Substitutions in a minibinder against a Chromatiales cytoplasmic protein

The target was a cytoplasmic protein from Chromatiales bacterium.

Target sequence: MADETLETEVTMDGKSLFKEEMFTDRQVGTIQRLTQVDGEGQPVEGGEVVFVGQTQLMTRAGPLPLSFELAASSLSEAAEKFGEGANKAMEDTVKRLEEMRREQSSSIIVPDAGGGAAGGAPGGGQFKMP

Starting binder sequence: SLEDLIRAIERGMPRSMQKLLRSFVAVMQPLVEDFLELVREKRGRVTEEEVRRFLDDPRLMRELYAIQFEEQEKINERIRGRAGQ

In silico complex, binder last:
Amino acid sequence: MADETLETEVTMDGKSLFKEEMFTDRQVGTIQRLTQVDGEGQPVEGGEVVFVGQTQLMTRAGPLPLSFELAASSLSEAAEKFGEGANKAMEDTVKRLEEMRREQSSSIIVPDAGGGAAGGAPGGGQFKMP
Amino acid sequence: SLEDLIRAIERGMPRSMQKLLRSFVAVMQPLVEDFLELVREKRGRVTEEEVRRFLDDPRLMRELYAIQFEEQEKINERIRGRAGQ
């Protein structure tokens, strides 16, 4: 079993620090601009700048967060691409959900054996017989 | 109806969020319909309230949160990978 001094074993990688700036229109969500920085908090020479969009769809059961990378080189471009990014994230999420549930269903065998309900035997799936 | 339920949920939302909700429901509708057909076979009919309960099901939200957590982790990994370059 792995070591269990978990709280005291957490360290932050000082070589992979990013300065996060958050921008919002206070309506559709936020854009994070992540700039790679050194240990003094200054931009790293040739370092990365990444944009991540975030939004929430409020439902009666609670907020559904969506996060998605924006292929942009400026905040203005990120804002222009935000809507398309959110829509794509939504589509990908639902496709992933369908895949997860279809994988679950593909484990279910509908009994239609000649023995009918006599089996008590599993149909080979995870679910019990009637 | 399902349309009436969607409109009830939308009434407190900004227009841009209404578009996202409708896209979400449009993709989810086949799953809802499959579930409701199974319920109908066992009960004889399905009510608008049952459709609403399915759409607000906490299990669905847990699955969606897990997927979003996976996506956030993938984004974080890509960002860290770039930092290593």

All structures and binding outcomes described here were predicted by computation, and none was measured.

1. Candidate p.Leu20Phe + p.Leu31Pro + p.Leu60Phe replaced two leucines in binder helix 2 and one in helix 3. Their original contacts were unknown, because the starting design could not be placed reliably on the target. Predicted binding was diminished, and the start remained the running best. The candidate's placement was also uncertain. Proline may have disrupted helix 2, but its effect could not be separated from that of the bulkier phenylalanines.

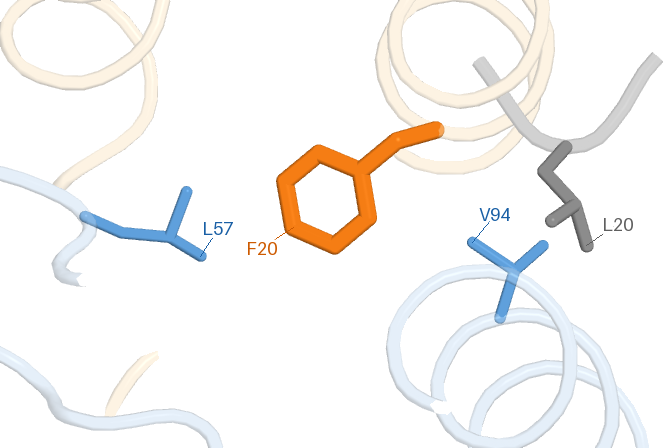
Binder p.Leu20Phe is shown with target Leu57 and Val94, the old binder laid onto the new pose (old side chain gray, new orange, target residues blue). In every panel, a dashed line is a polar contact in that particular model; a bond that most other predictions lack is treated as absent in the text.

2. Candidate p.Leu5Gln + p.Phe24Tyr + p.Glu63Phe changed one residue in each of binder helices 1, 2 and 3, none with a known partner. As a result, predicted affinity decreased, and the substitutions were dropped. Two hydrophobic side chains had become more polar and an acid had become aromatic, but no dependable contacts showed which mattered.

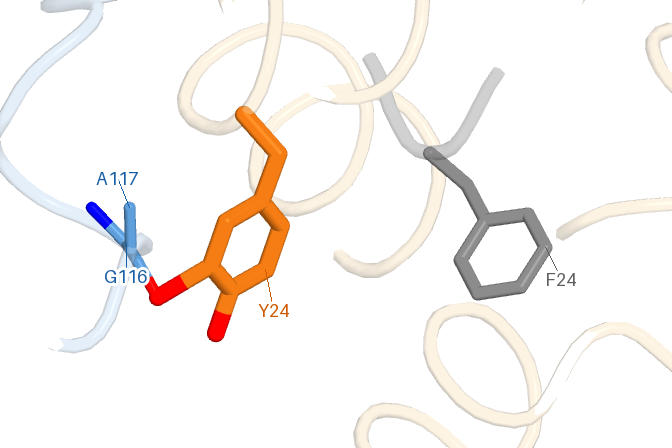
Binder p.Phe24Tyr is shown with target Gly116 and Ala117, the old binder superposed on the new pose.

3. Candidate p.Ser16Asn + p.Asp56Glu + p.Arg59Glu altered a serine in binder helix 2 and two charged residues in helix 3, all without assigned contacts. With these substitutions, the binder was expected to bind about equally well, so the start was kept. Binder Glu56 lay against target Arg60, a plausible neighbour for an acid, while Asn16 and Glu59 found no consistent partner. That contact brought no evident gain.

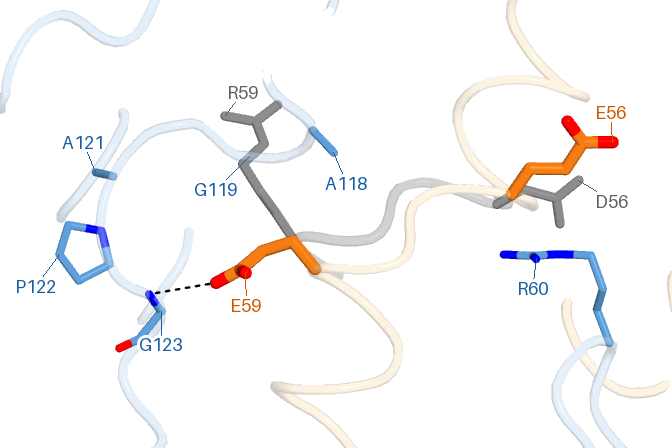
Binder p.Asp56Glu + p.Arg59Glu is shown with target residues including Arg60, Ala118 and Pro122, the old binder laid onto the new pose.

4. Candidate p.Phe54Gln + p.Asp56Val + p.Gln72His fell entirely within binder helix 3, where the original contacts were unresolved. It lowered predicted affinity and was discarded. No reliable pose emerged. Losing the binder's Phe54 ring or adding valine, a weak helix former, might have loosened the fold.

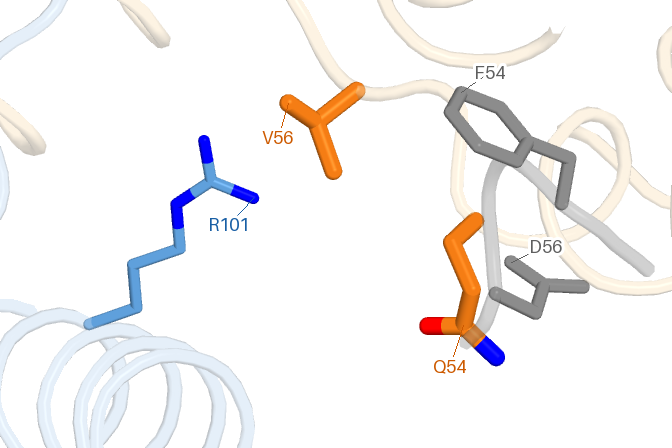
Binder p.Phe54Gln + p.Asp56Val is shown with target Arg101, the old binder superposed on the new pose.

5. Candidate p.Leu5Ala + p.Ile9Ala shortened two hydrophobic residues in binder helix 1, neither with an established contact. Predicted binding was essentially unaffected, and the running best stood. Placement remained uncertain, so the result said little about whether these side chains were dispensable.

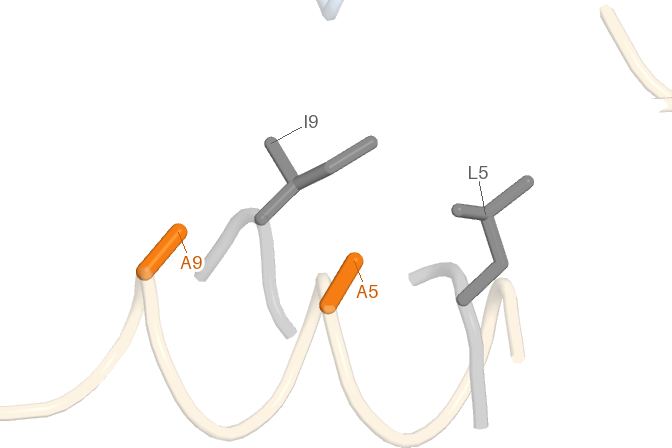
Binder p.Leu5Ala + p.Ile9Ala is shown, with no target residue close enough to draw.

6. Candidate p.Phe24Met + p.Val27Met + p.Arg82Tyr put two methionines into binder helix 2 and a tyrosine near the end of helix 3. The old residues had no defined partners. As a result of the substitutions, modelled affinity decreased, and none was retained. The binder had gained flexible side chains and lost a positive charge, but without a trustworthy pose the decline went unexplained.

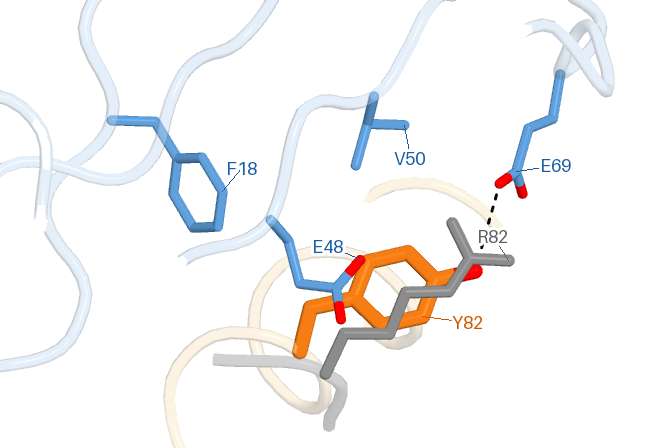
Binder p.Arg82Tyr is shown with target Phe18, Glu48, Val50 and Glu69.

7. Candidate p.Leu21Arg + p.Arg78Val + p.Ile79Tyr changed one position in binder helix 2 and two late in helix 3, whose contacts were undetermined. With these made, the binder was predicted to bind worse, and the start stayed in place. The candidate had no settled position on the target. Exchanging hydrophobic and charged side chains, or enlarging binder Ile79, could each have disturbed packing.

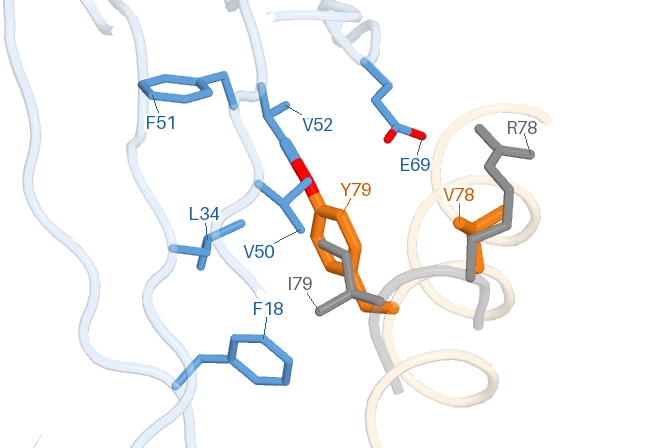
Binder p.Arg78Val + p.Ile79Tyr is shown with target residues including Phe18, Leu34, Val50 and Glu69.

8. Candidate p.Arg7Lys + p.Arg62Ser replaced arginines in binder helices 1 and 3, neither with a known target neighbour. It left predicted affinity about unchanged and was not carried forward. Neither Lys7 nor Ser62 of the binder engaged the target consistently, which may explain the lack of effect.

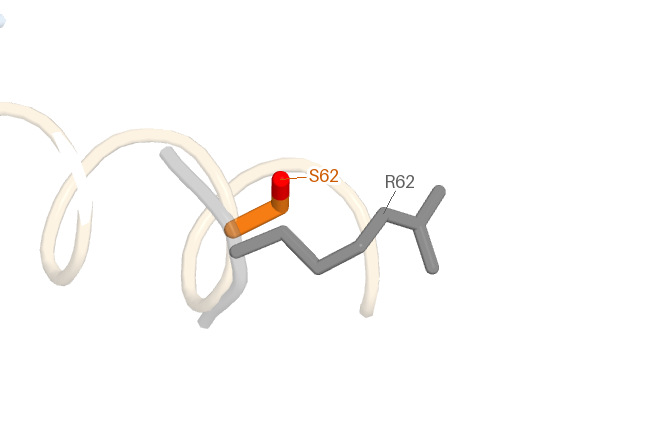
Binder p.Arg62Ser is shown, with no target residue within drawing range.

9. Candidate p.Pro14His + p.Ser16Ala + p.Arg78Lys altered a binder loop, helix 2 and helix 3, at sites with unresolved contacts. Computed affinity held, and the running best was unchanged. Binder His14 rested against target Gln27, binder Ala16 grazed target Val28, and binder Lys78 formed a salt bridge with target Glu69. Lysine preserved a positive charge suited to that acid, although these contacts yielded no net advantage.

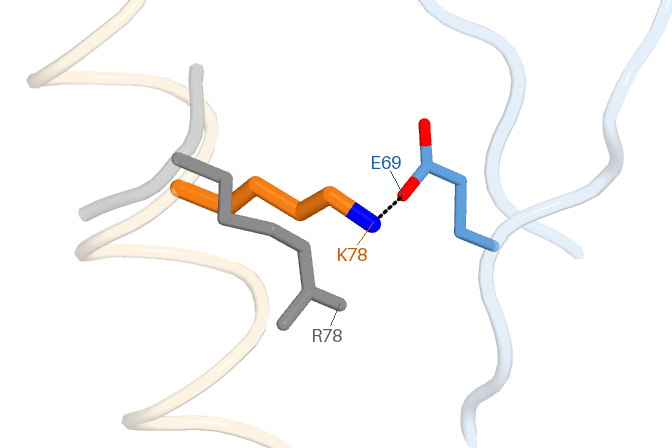
Binder p.Arg78Lys is shown with target Glu69.

10. Candidate p.Leu60Tyr + p.Glu63Leu changed two residues about a turn apart in binder helix 3, both without assigned partners. With this pair, the binder was expected to bind worse, and it was set aside. No dependable contacts resulted. As in candidate 1, an aromatic ring at binder position 60 accompanied a decline, hinting at a size limit, though neither candidate isolated it.

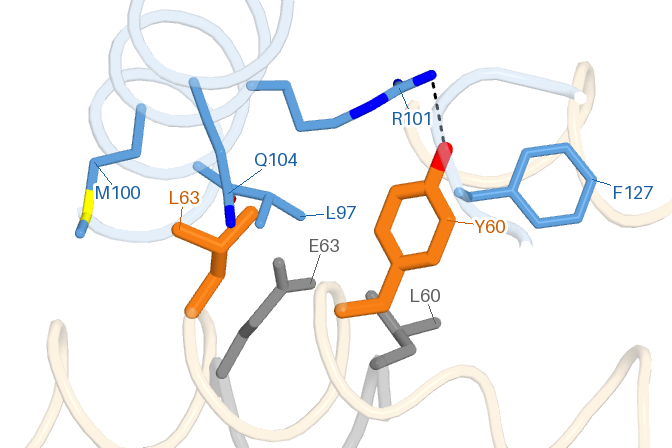
Binder p.Leu60Tyr + p.Glu63Leu is shown with target Leu97, Met100, Arg101, Gln104 and Phe127.

11. Candidate p.Ile9Glu + p.Tyr65Phe + p.Ile67Gln replaced isoleucines in binder helices 1 and 3 with polar residues and removed a hydroxyl in helix 3. What the originals touched was unknown. Predicted binding was diminished, and the start was kept. The pose stayed uncertain, leaving lost hydrophobic packing as only a possible cause.

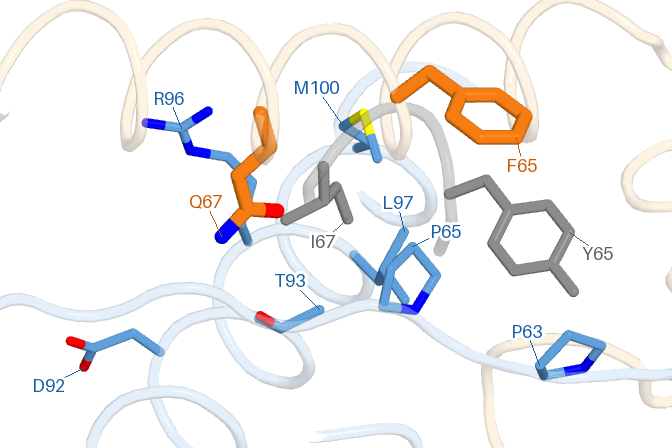
Binder p.Tyr65Phe + p.Ile67Gln is shown with target residues including Pro63, Pro65, Arg96, Leu97 and Met100.

12. Candidate p.Glu63Pro + p.Ile67Leu + p.Ile75Arg altered three residues along binder helix 3, none with established contacts. As a result, predicted affinity decreased, and the set was dropped. The complex could not be modelled reliably. Proline lacks the backbone amide hydrogen that a helix needs and may have distorted this one, though either isoleucine replacement could also have contributed.

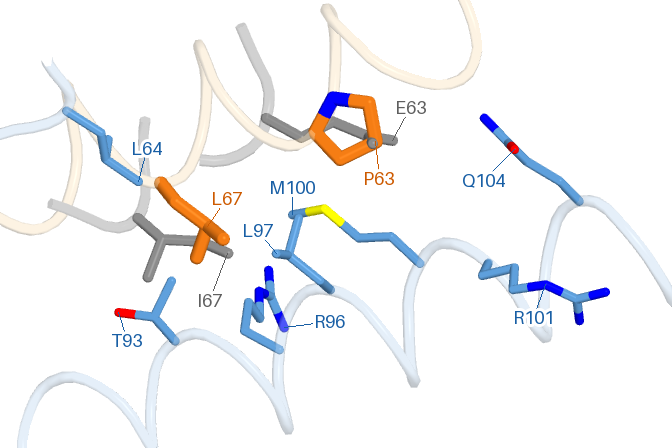
Binder p.Glu63Pro + p.Ile67Leu is shown with target residues including Arg96, Leu97, Met100 and Arg101.

13. Candidate p.Leu21Phe + p.Phe24Tyr + p.Glu63Asp enlarged two side chains in binder helix 2 and shortened an acid in helix 3, all with undetermined partners. With these made, the binder was predicted to bind about equally well, and the start remained. Placement was still unclear. Binder Tyr24 had also appeared in candidate 2, so it did not invariably bring a loss.

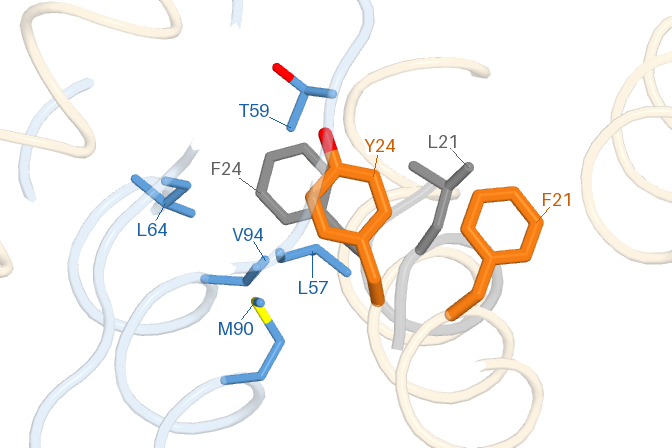
Binder p.Leu21Phe + p.Phe24Tyr is shown with target Leu57, Thr59, Leu64, Met90 and Val94.

14. Candidate p.Ile9Tyr + p.Glu63Val changed binder helices 1 and 3 at sites with no defined contacts. It kept modelled affinity roughly unchanged and was not adopted. No reliable pose appeared. Removing the acid at binder position 63 had no evident cost here, so charge loss alone seemed a poor explanation for candidates 2, 10 and 12.

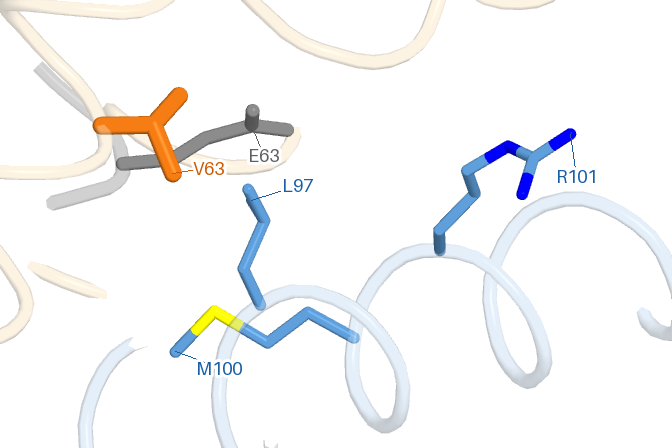
Binder p.Glu63Val is shown with target Leu97, Met100 and Arg101.

15. Candidate p.Pro58Val + p.Arg62Ser replaced a proline and an arginine in binder helix 3, neither with a known partner. Predicted binding was greatly enhanced, and this candidate became the running best. Neither Val58 nor Ser62 of the binder touched the target consistently, suggesting an indirect effect. Removing proline may have regularized the helix and aligned other side chains with the target. The neutral result with p.Arg62Ser in candidate 8 supported that reading, but p.Pro58Val was never tested alone.

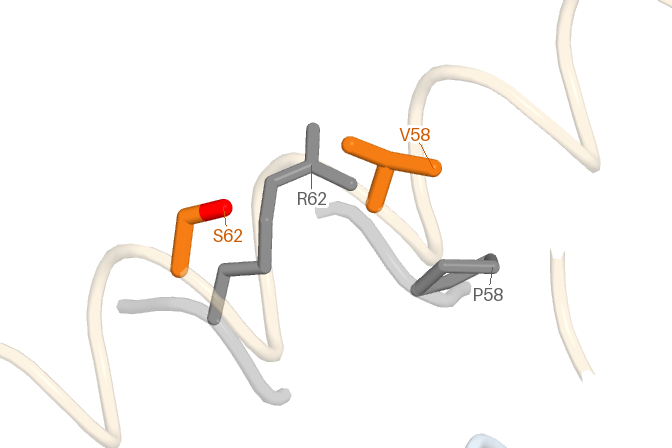
Binder p.Pro58Val + p.Arg62Ser is shown, with no target residue close enough to draw.

16. Candidate p.Pro30Lys + p.Ala66Gly + p.Glu73Arg changed helices 2 and 3 of the new running best, at residues with no persistent target contact. As a result, predicted affinity increased, and all three were carried forward. The new residues also lacked steady partners. Elsewhere, binder Glu63 stopped packing against target Arg101, and binder Glu70 lost its salt bridge to target Arg96. These changes did not explain the gain, which might have come from removing another helical proline or from the shift in charge.

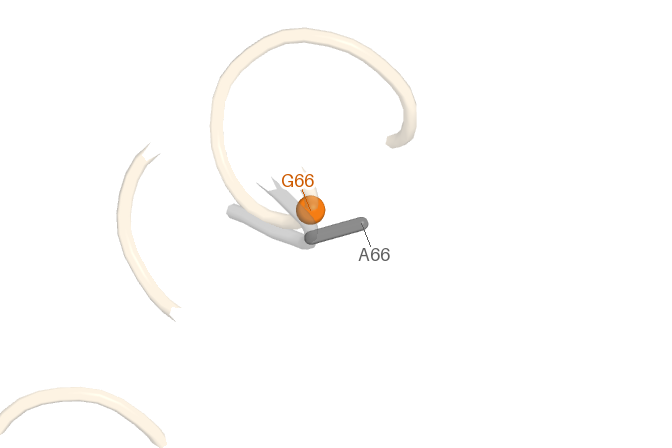
Binder p.Ala66Gly is shown, with no target residue within drawing range.

The overall best was candidate 16, carrying p.Pro30Lys + p.Pro58Val + p.Arg62Ser + p.Ala66Gly + p.Glu73Arg. It was predicted to bind far better than the start, and its interface was modelled with confidence.

Final binder sequence: SLEDLIRAIERGMPRSMQKLLRSFVAVMQKLVEDFLELVREKRGRVTEEEVRRFLDDVRLMSELYGIQFEEQRKINERIRGRAGQ

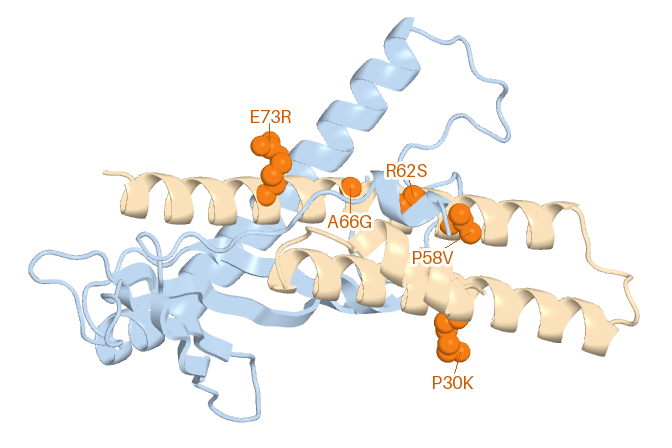
The final complex is shown with the target pale blue, the binder pale orange and side chains that differ from the start as orange spheres.

For this target, the predictions favored a long binder helix 3 with a hydrophobic face. Binder Leu60, Met61, Leu64 and Tyr65 covered target Arg60 to Pro65, helped by Val27 and Leu31 from binder helix 2. Binder Ile67 met target Arg96, Leu97 and Met100, and binder Ile75 met target Ser67 and Phe68. Farther along, binder Ile79 sat against target Phe18, Leu34 and Val50, with the small binder Ala83 beside target Ser16 and Phe18.

Complementary polar groups bordered that face. Binder Asp57 and Glu63 formed salt bridges with target Arg60 and Arg101 respectively, while binder Arg78 and Arg82 paired with target Glu69. Binder Tyr65, Gln68 and Gln72 hydrogen bonded to the target's Pro63 backbone, Thr93 and Ser67, in that order. Binder Arg59 hydrogen bonded to target Gln104 but lay near target Arg101, a possible repulsion like that between binder Lys74 and target Arg96.

The predictions favored keeping these hydrophobic contacts and opposite-charge pairs, while avoiding aromatic rings at binder positions 60, 79 and 82 and polar replacements at 67 and 75. Each caution was tentative, since substitutions always came in groups. Most consistently, they favored avoiding proline within the binder's helices: both candidates that added one lost predicted affinity, and both that removed a helical proline gained it.